Student: What is the target?

Tutor: A bacterial tRNA methyltransferase, or possibly one domain of it.

Student: And where does the antibody Fv sit on it? These are the sequences.

Target: MKSDNQIVLDINGQICPSCLLLTLKELNRVGAAVRDGSTEIVVLTDDRQATSTIPEAVDKMGYTTEVSGSPAGYRIRVFARR

Starting design: VH: EVQLVESGGGLVQPGGSLRLSCAASGYTIDKYQMNWVRQAPGKGLEWVGMIDAEYDYIRYNQKFKDRFTISVDKSKNTLYLQMNSLRAEDTAVYYCARIDETSNRAGFKYWGQGTLVTVSS VL: DIQMTQSPSSLSASVGDRVTITCRASKTVKRYLAWYQQKPGKAPKLLIYSASTLQSGVPSRFSGSGSGTDFTLTISSLQPEDFATYYCQQLRDYSYTFGQGTKVEIK

Predicted structure:
């Protein structure tokens, strides 16, 4: 089911560390909704390194991530840890 | 030391099939995007497609998407290109290539020596 | 797909000459552009990535410049070992398109 409450952050064309800075900026803006489980962030990126850098950083902040491929690049879901 | 070695090229008739292999050593093949690039005799380089085997992410040059299939066997650390319905214009040297370790946007740092596919009646 | 057009298709130059090769994209590739050198019978060799960053071990006579749609590879003082074909490649999106190549002949 794809009707989850999601905020899409499209960072295609960004290379880390800018990829991480943009993700953290969005988490700072909406983190309360992500932490309470009402929202998740979906990061869209075409930089392979972002699939390691972003999950590593946000895991330390208490979030869970899931990385997958898509026709548009890599997709990183950031959501609440139970 | 990173090394890439292609094999499986040869002579094939139009309409035939061929599977190319690219044996990787010095790294684990699913940790980087892997690419196929071809070069027809006397012509330029043409990107065929890529695979990121960690995430099952595969992209093809649109002109090949229905005839060519890219896959990885992680247990053999080997990249494959399955080519079907071959045509004379598919005659080329086929290279496998790996992205630079810093970014998939930094270009292809490691290349094999290539394997020749000749499609001729 | 983003089309990459190189100019010239070929050139002849003498040892010591400054050589300039251009590459134009059909739409912006920002700075995601690589340059390769290929000698006959060999695989391509990465020279420059991100438009202007030299790959380790590449002589400093090679330089890259440009962003967006217009890019230049320069060899400041051509050497005999620089006889080769040069290719640009865009890495902005997953067509990873190469230019058609520029053959550099020493003479």
């Amino acid at each position: 089911m794809k009707s989850d409450n999601q905020i899409v952050l499209d960072i295609n064309g960004q290379i880390c560390p800018s990829c991480l800075l943009l993700t953290l900026k969005e988490l700072n803006r909406v983190g309360a909704a992500v932490r309470d489980g009402s929202t998740e962030i979906v990061v869209l990126t075409d930089d392979r390194q972002a699939t390691s850098t972003i999950p590593e950083a946000v895991d330390k902040m208490g979030y869970t991530t899931e990385v997958s491929g898509s026709p548009a690049g890599y997709r990183i879901r950031v959501f609440a840890r139970r | 030391e990173v090394q890439l070695v292609e094999s499986g090229g040869g002579l094939v008739q139009p309409g035939g099939s061929l599977r190319l292999s690219c044996a990787a050593s010095g790294y684990t093949i699913d940790k980087y995007q892997m690419n196929w690039v071809r070069q027809a005799p006397g012509k330029g380089l043409e990107w065929v497609g890529m695979i990121d085997a960690e995430y099952d992410y595969i992209r093809y040059n649109q002109k090949f998407k229905d005839r060519f299939t890219i896959s990885v066997d992680k247990s053999k650390n080997t990249l494959y290109l399955q080519m079907n319905s071959l045509r004379a214009e598919d005659t080329a040297v086929y290279y496998c290539a790996r992205i630079d370790e810093t970014s998939n946007r930094a270009g292809f740092k490691y290349w094999g020596q290539g394997t020749l596919v000749t499609v001729s009646s | 797909d983003i089309q990459m057009t190189q100019s010239p298709s070929s050139l002849s130059a003498s040892v010591g000459d400054r050589v300039t090769i251009t590459c134009r994209a059909s739409k912006t590739v920002k700075r995601y552009l690589a340059w390769y050198q290929q000698k006959p019978g060999k695989a391509p060799k990465l020279l420059i990535y991100s438009a202007s960053t030299l790959q380790s071990g590449v002589p400093s006579r090679f330089s890259g410049s440009g962003s967006g749609t217009d890019f230049t590879l320069t060899i400041s003082s051509l050497q005999p070992e620089d006889f080769a074909t040069y290719y640009c490649q865009q890495l902005r999106d997953y067509s990873y398109t190469f230019g058609q190549g520029t053959k550099v002949e020493i003479k």

Tutor: The site spans loop residues G13, I15, D46, D47 and S70 to G73, helical R48, Q49, T51 and S52, and strand residues V67 to G69 and Y74. Target residues have no prefix, while H: and L: mark the antibody's heavy and light chains, each numbered sequentially. All structures and outcomes here are computed, not measured. Each trial is compared with the baseline, the best design so far.

Student: What does L:R31K do in the first trial?

Tutor: It is predicted to be harmless. Neither arginine nor lysine makes a lasting target contact from this CDR-L1 position, and the charge is preserved. The baseline stays.

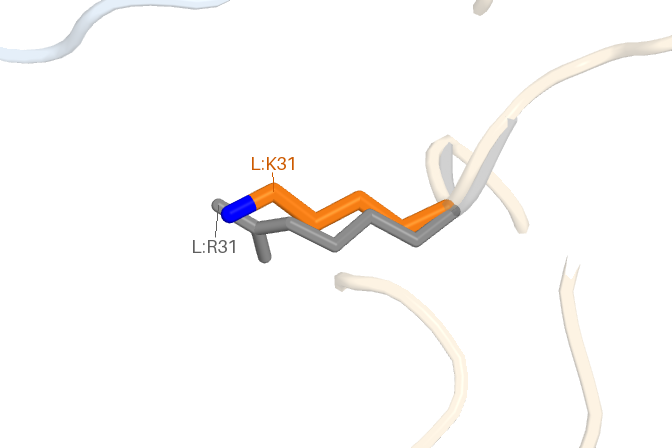
L:R31K, with the old binder overlaid on the new pose and no target residue near enough to draw; close-ups show old side chains gray, new ones orange and target residues blue. In every panel, a dashed line is a polar contact in that particular model; the text goes by what most predictions agree on, which may be fewer bonds.

Student: What about reversing a charge with H:E54K?

Tutor: It ranks about the same, so it is not adopted. The CDR-H2 glutamate forms a salt bridge with R48, whereas lysine only grazes it. That bridge seems dispensable, perhaps because H:D52 also pairs with R48.

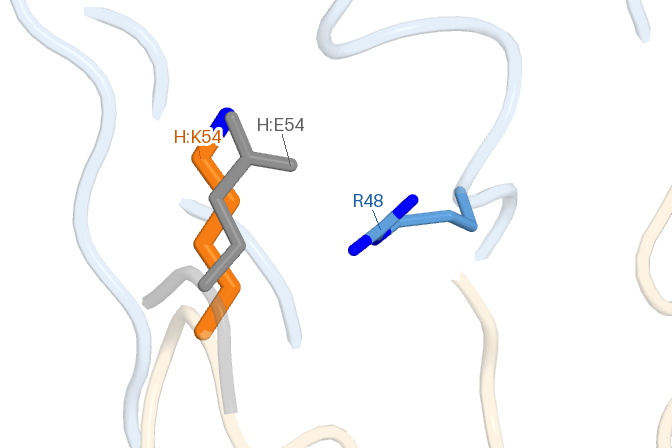
H:E54K beside target R48.

Student: How do H:R59T and H:S103N fare together?

Tutor: They rank worse, with no reliable pose. In the baseline, H:R59 in CDR-H2 hydrogen-bonds to the P71 backbone, and H:S103 in CDR-H3 brushes I15 and D47. Threonine may be too short to reach P71, but either swap could be responsible.

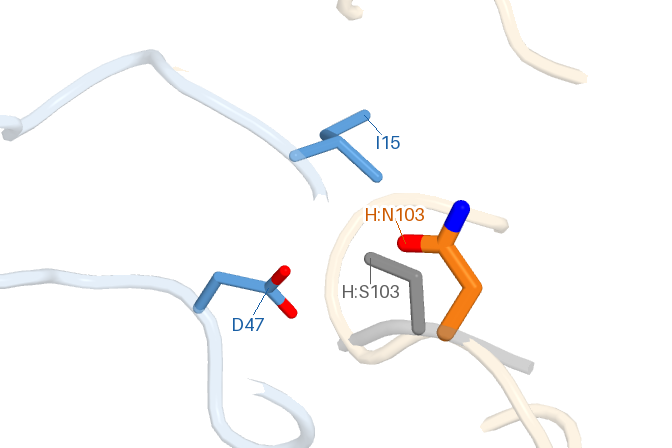
H:S103N overlaid on the earlier pose, near target I15 and D47.

Student: And H:E54D, H:T102K and L:Y32H?

Tutor: The predicted effect is negative, and the pose is uncertain. The swaps shorten an acid paired with R48, add positive charge near Q49, and replace a tyrosine that lies against G13 and I15 and bonds to the G13 backbone. Histidine may cover that patch less well, though nothing isolates its effect.

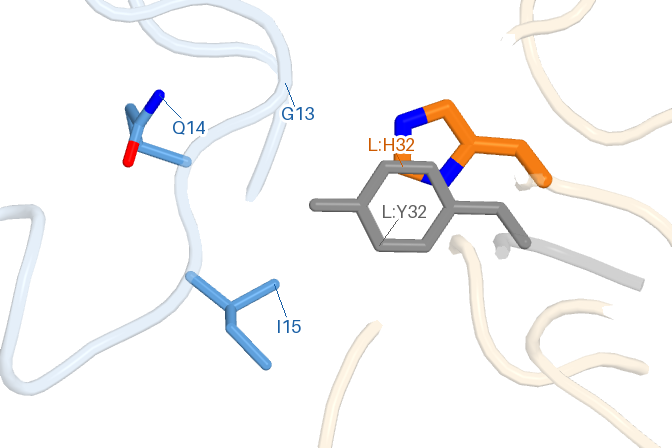
L:Y32H with target G13, Q14 and I15.

Student: What comes of H:Y57M, H:T102E and H:R105K?

Tutor: The set is predicted to be helpful and becomes the baseline. In CDR-H2, methionine still rests on G73 and Y74, but gives up tyrosine's packing on G69 and S70 and its backbone hydrogen bonds. In CDR-H3, H:E102 skims Q49 as threonine did, and H:K105 preserves the I15 packing and D46 salt bridge. Elsewhere, H:Y55 gains contact with S68, H:I99 with R48 and L:Y94 with G73. The interface may settle better, but no single swap can take the credit.

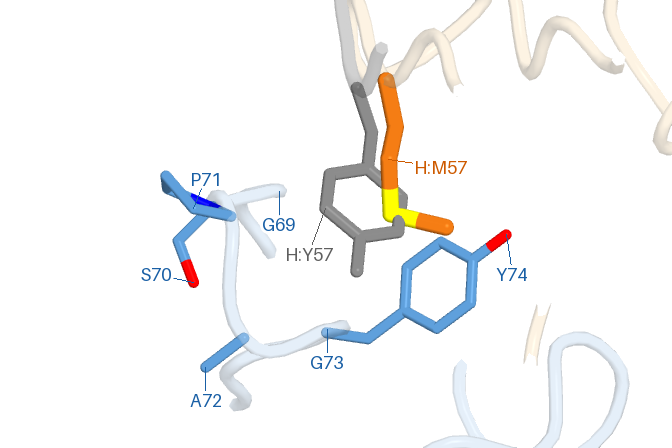
H:Y57M along the target stretch from G69 to Y74.

Student: What happens with H:Y55K?

Tutor: It ranks far worse, and no trustworthy pose emerges. This CDR-H2 tyrosine lies across R48, T51, V67, S68 and Y74, spanning helix and strands. A flexible lysine probably cannot replace that broad ring, and it would bring positive charge near R48.

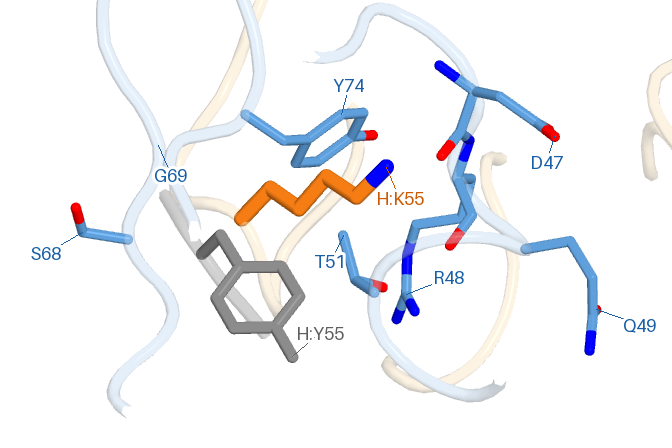
H:Y55K overlaid on the earlier pose, with target R48, T51, Y74 and their neighbours.

Student: What about H:Y55V with H:M57I and H:S103G?

Tutor: That is predicted to be very harmful, again without a dependable pose. Valine is hydrophobic but has much less reach than tyrosine. Isoleucine changes the shape facing G73 and Y74, and glycine removes the hydroxyl of H:S103, which now hydrogen-bonds to D47. Given the previous trial, I suspect the missing ring most.

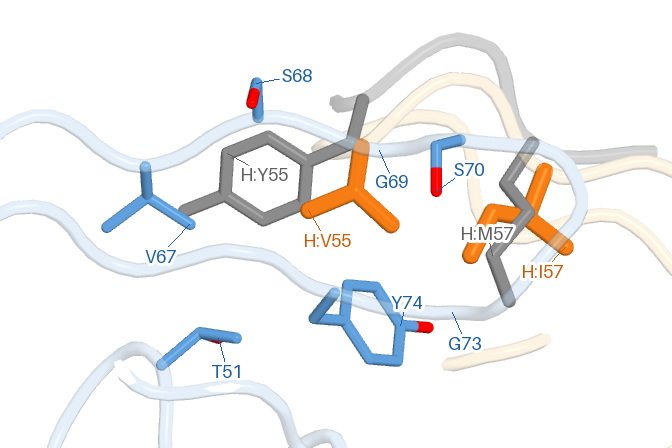
H:Y55V and H:M57I overlaid on the earlier pose, near target T51, V67, G73 and Y74.

Student: How about H:I99D, L:Y94F and L:Y96W?

Tutor: Together they rank worse. H:I99 in CDR-H3 loses its packing against R48, and the CDR-L3 ring at L:94 no longer holds steadily to D46 and G73. L:96 makes no stable contact before or after. A poorly accommodated charge or a bulky tryptophan might disturb these loops, but the effects cannot be separated.

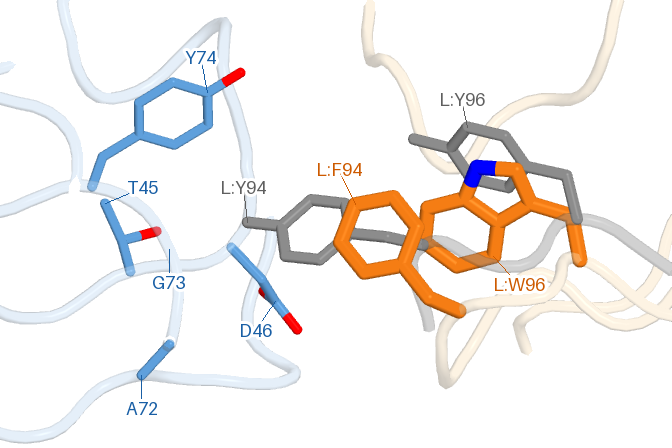
L:Y94F and L:Y96W near target D46, G73 and Y74.

Student: What does H:Q33W do?

Tutor: Its predicted effect is negative. In CDR-H1, tryptophan retains glutamine's hydrogen bond to Y74 and adds packing against R48 and Y74. However, H:Y55 loses S68, H:I99 loses R48, and H:S103 loses its bond to D47. The large ring may gain its contacts by displacing its neighbours.

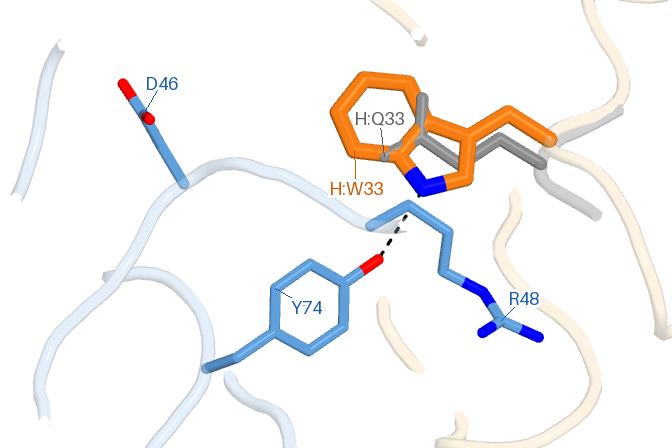
H:Q33W with target D46, R48 and Y74.

Student: And L:Y94F by itself?

Tutor: This ranks better and joins the baseline. Phenylalanine stays against D46 and G73 and also reaches Y74, while H:N104 gains packing on R48. Dropping the hydroxyl may let the ring sit more snugly. The earlier loss with this swap therefore probably comes from its companions or from the combination.

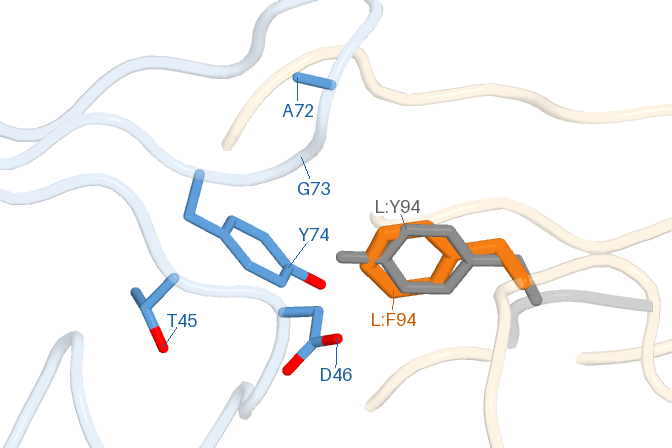
L:Y94F near target D46, G73 and Y74.

Student: What follows from H:A106S and L:Y32F?

Tutor: The pair is predicted to be helpful, and both carry forward. L:F32 gives up the hydrogen bond to the G13 backbone but lies against G13 as well as I15, a plausible fit for a nonpolar ring. H:106 in CDR-H3 has no persistent contact either way, and H:Y55 and H:N104 lose packing on R48. These contacts don't clearly explain the gain.

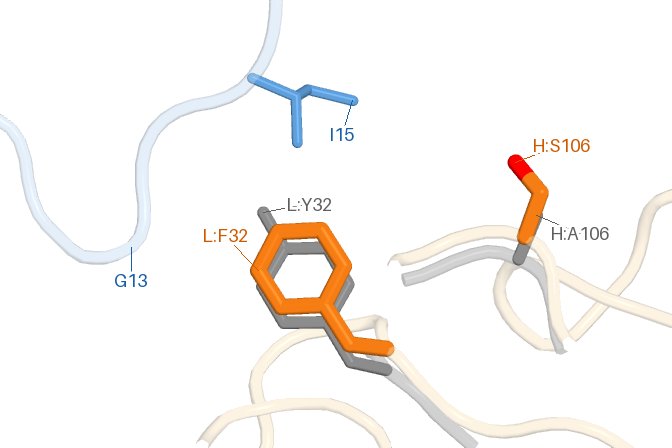
L:Y32F and H:A106S, with target G13 and I15.

Student: What of H:Y32I, H:Y55T and H:E102A?

Tutor: The variant ranks far worse. H:T55 still meets V67 and Y74 and forms a backbone hydrogen bond with G69, but loses T51 and S68. H:32 and H:102 remain marginal contacts, and H:S103 lets go of D47. Reduced coverage at H:55 is a likely cause, though the other swaps may contribute.

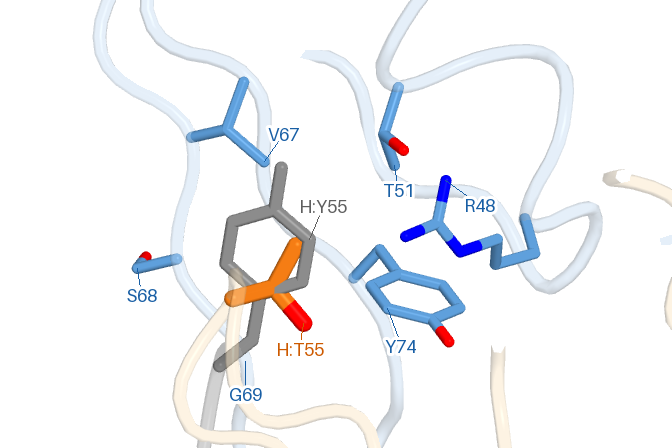
H:Y55T with target T51, V67, S68, G69 and Y74.

Student: And H:Y55D, L:F32P and L:R92Q?

Tutor: The predicted effect is strongly negative, with no credible pose. The swaps remove the ring over V67 and Y74, the ring over G13 and I15, and the arginine in CDR-L3 that forms a salt bridge with D46. Proline could also distort CDR-L1, so there are several possible causes.

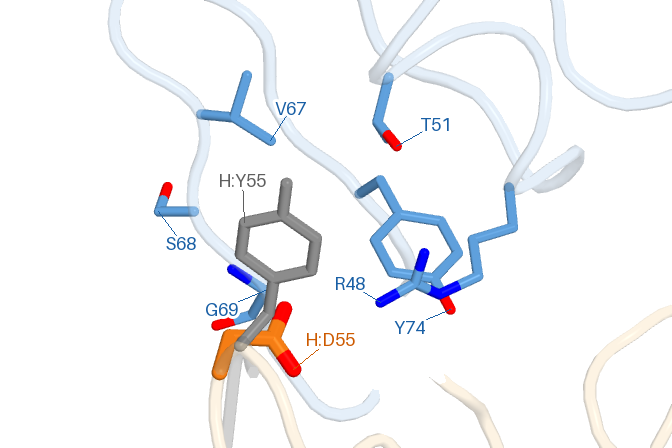
H:Y55D overlaid on the earlier pose, near target R48, T51, V67 and Y74.

Student: What does L:R92D do alone?

Tutor: It is predicted to be harmless, but the baseline stays. The salt bridge gives way to a glancing contact with D46, and L:F94 slips off Y74. Perhaps H:K105, which also pairs with D46, makes this arginine expendable.

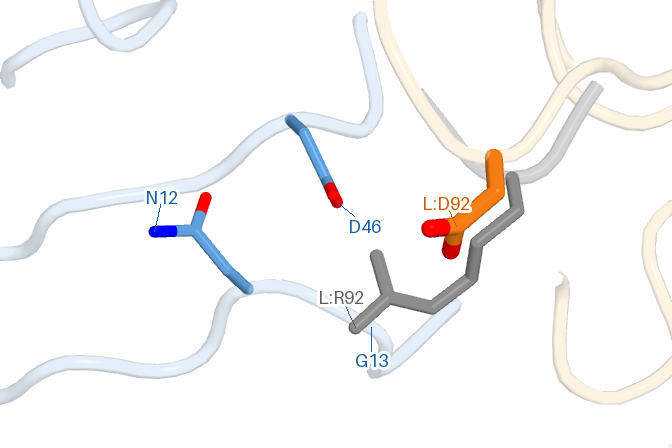
L:R92D near target N12, G13 and D46.

Student: How do L:F32M and L:F94L compare?

Tutor: They rank worse. Both aliphatic side chains touch the same residues as the rings did, and methionine adds D46. The light chain gains contacts with N12 and G13, but the bond from H:S103 to D47 and the bridge from L:R92 to D46 disappear. Flat, rigid rings may hold the interface in a better arrangement.

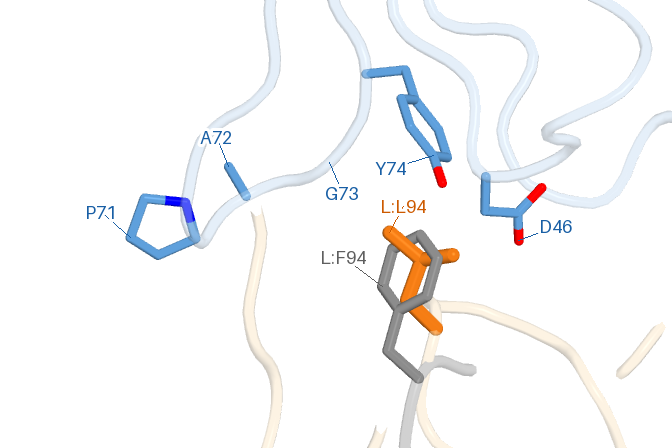
L:F94L near target D46, G73 and Y74.

Student: What about combining H:E54K, H:I99T and L:R92D?

Tutor: The predicted effect is positive, and all three enter the baseline. H:K54 and L:D92 give up their salt bridges, leaving L:D92 close to the like-charged D46, and H:T99 loses isoleucine's faint touch on R48. L:F94 leaves Y74. Meanwhile H:Y55 regains R48, and H:E102 packs against it and forms a salt bridge, which may explain the gain. The charge reversals were each neutral alone, but H:I99T is never isolated, so the credit goes to the combination.

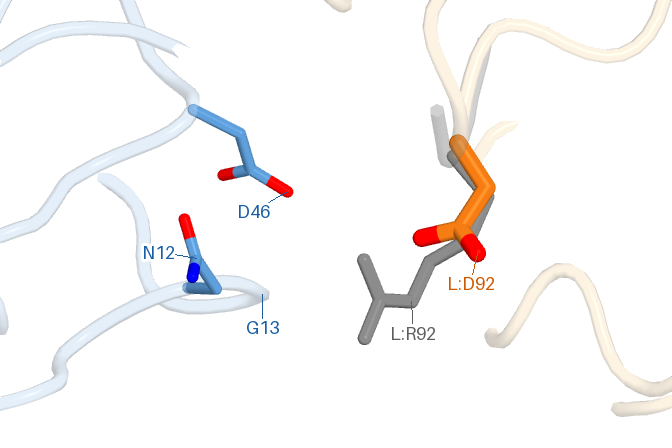
L:R92D in the combined variant, near target N12, G13 and D46.

Student: And H:K31E, H:M57H and H:K105W?

Tutor: They are predicted to be very harmful. H:E31 gains a backbone hydrogen bond to R48, and H:H57 adds bonds to S70 and Y74. H:W105 covers I15, D46 and D47 but cannot form lysine's salt bridge. H:Y55 also loses R48, H:E102 loses Q49 and H:S103 loses D47. With L:92 now acidic, removing the positive charge beside D46 may be especially costly, although that is not tested alone.

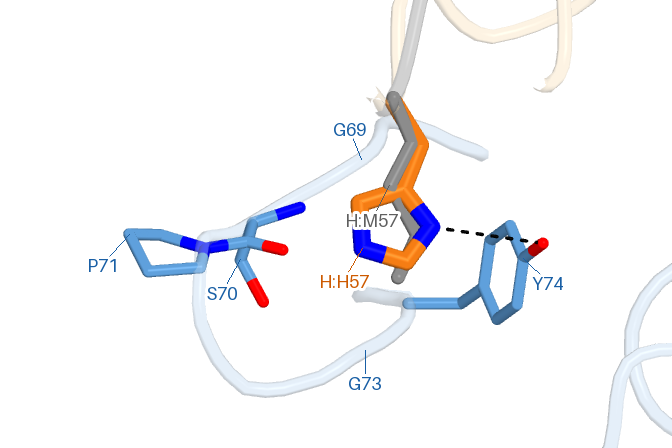
H:M57H near target S70, G73 and Y74.

Student: Which design is best overall?

Tutor: The standing baseline, which ranks far better than the start and has a confidently predicted interface. It carries H:E54K, H:Y57M, H:I99T, H:T102E, H:R105K, H:A106S, L:Y32F, L:R92D and L:Y94F.

Final design: VH: EVQLVESGGGLVQPGGSLRLSCAASGYTIDKYQMNWVRQAPGKGLEWVGMIDAKYDMIRYNQKFKDRFTISVDKSKNTLYLQMNSLRAEDTAVYYCARTDEESNKSGFKYWGQGTLVTVSS VL: DIQMTQSPSSLSASVGDRVTITCRASKTVKRFLAWYQQKPGKAPKLLIYSASTLQSGVPSRFSGSGSGTDFTLTISSLQPEDFATYYCQQLDDFSYTFGQGTKVEIK

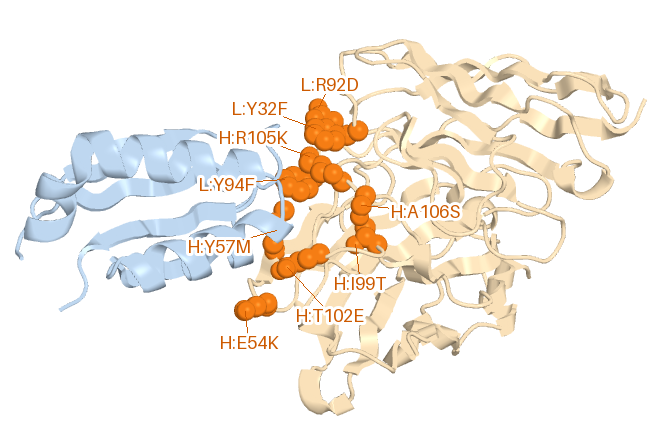
The whole final complex, with the target pale blue, the binder pale orange and side chains that differ from the start as orange spheres.

Student: So what does this target want from a binder?

Tutor: The predictions favor tyrosine at H:55, across R48, T51, V67 and Y74; every variant replacing it ranks far worse. They also favor phenylalanine at L:32 over G13 and I15, and at L:94 against D46 and G73, with methionine at H:57 resting on Y74.

Around those, the best model pairs R48 with the acids H:D52 and H:E102, and D46 with H:K105. Hydrogen bonds run from H:Q33 to Y74, H:S103 to D47, H:N104 to the D46 and R48 backbone, and H:R59 to the P71 backbone, though most of these are not tested individually. The salt bridges from H:54 and L:92 appear optional.

The predictions argue against small or charged residues at H:55, tryptophan at H:33 and exchanging both light-chain rings for aliphatic side chains. More tentatively, they discourage leaving D46 without a positive partner, or adding contacts at the expense of those already in place.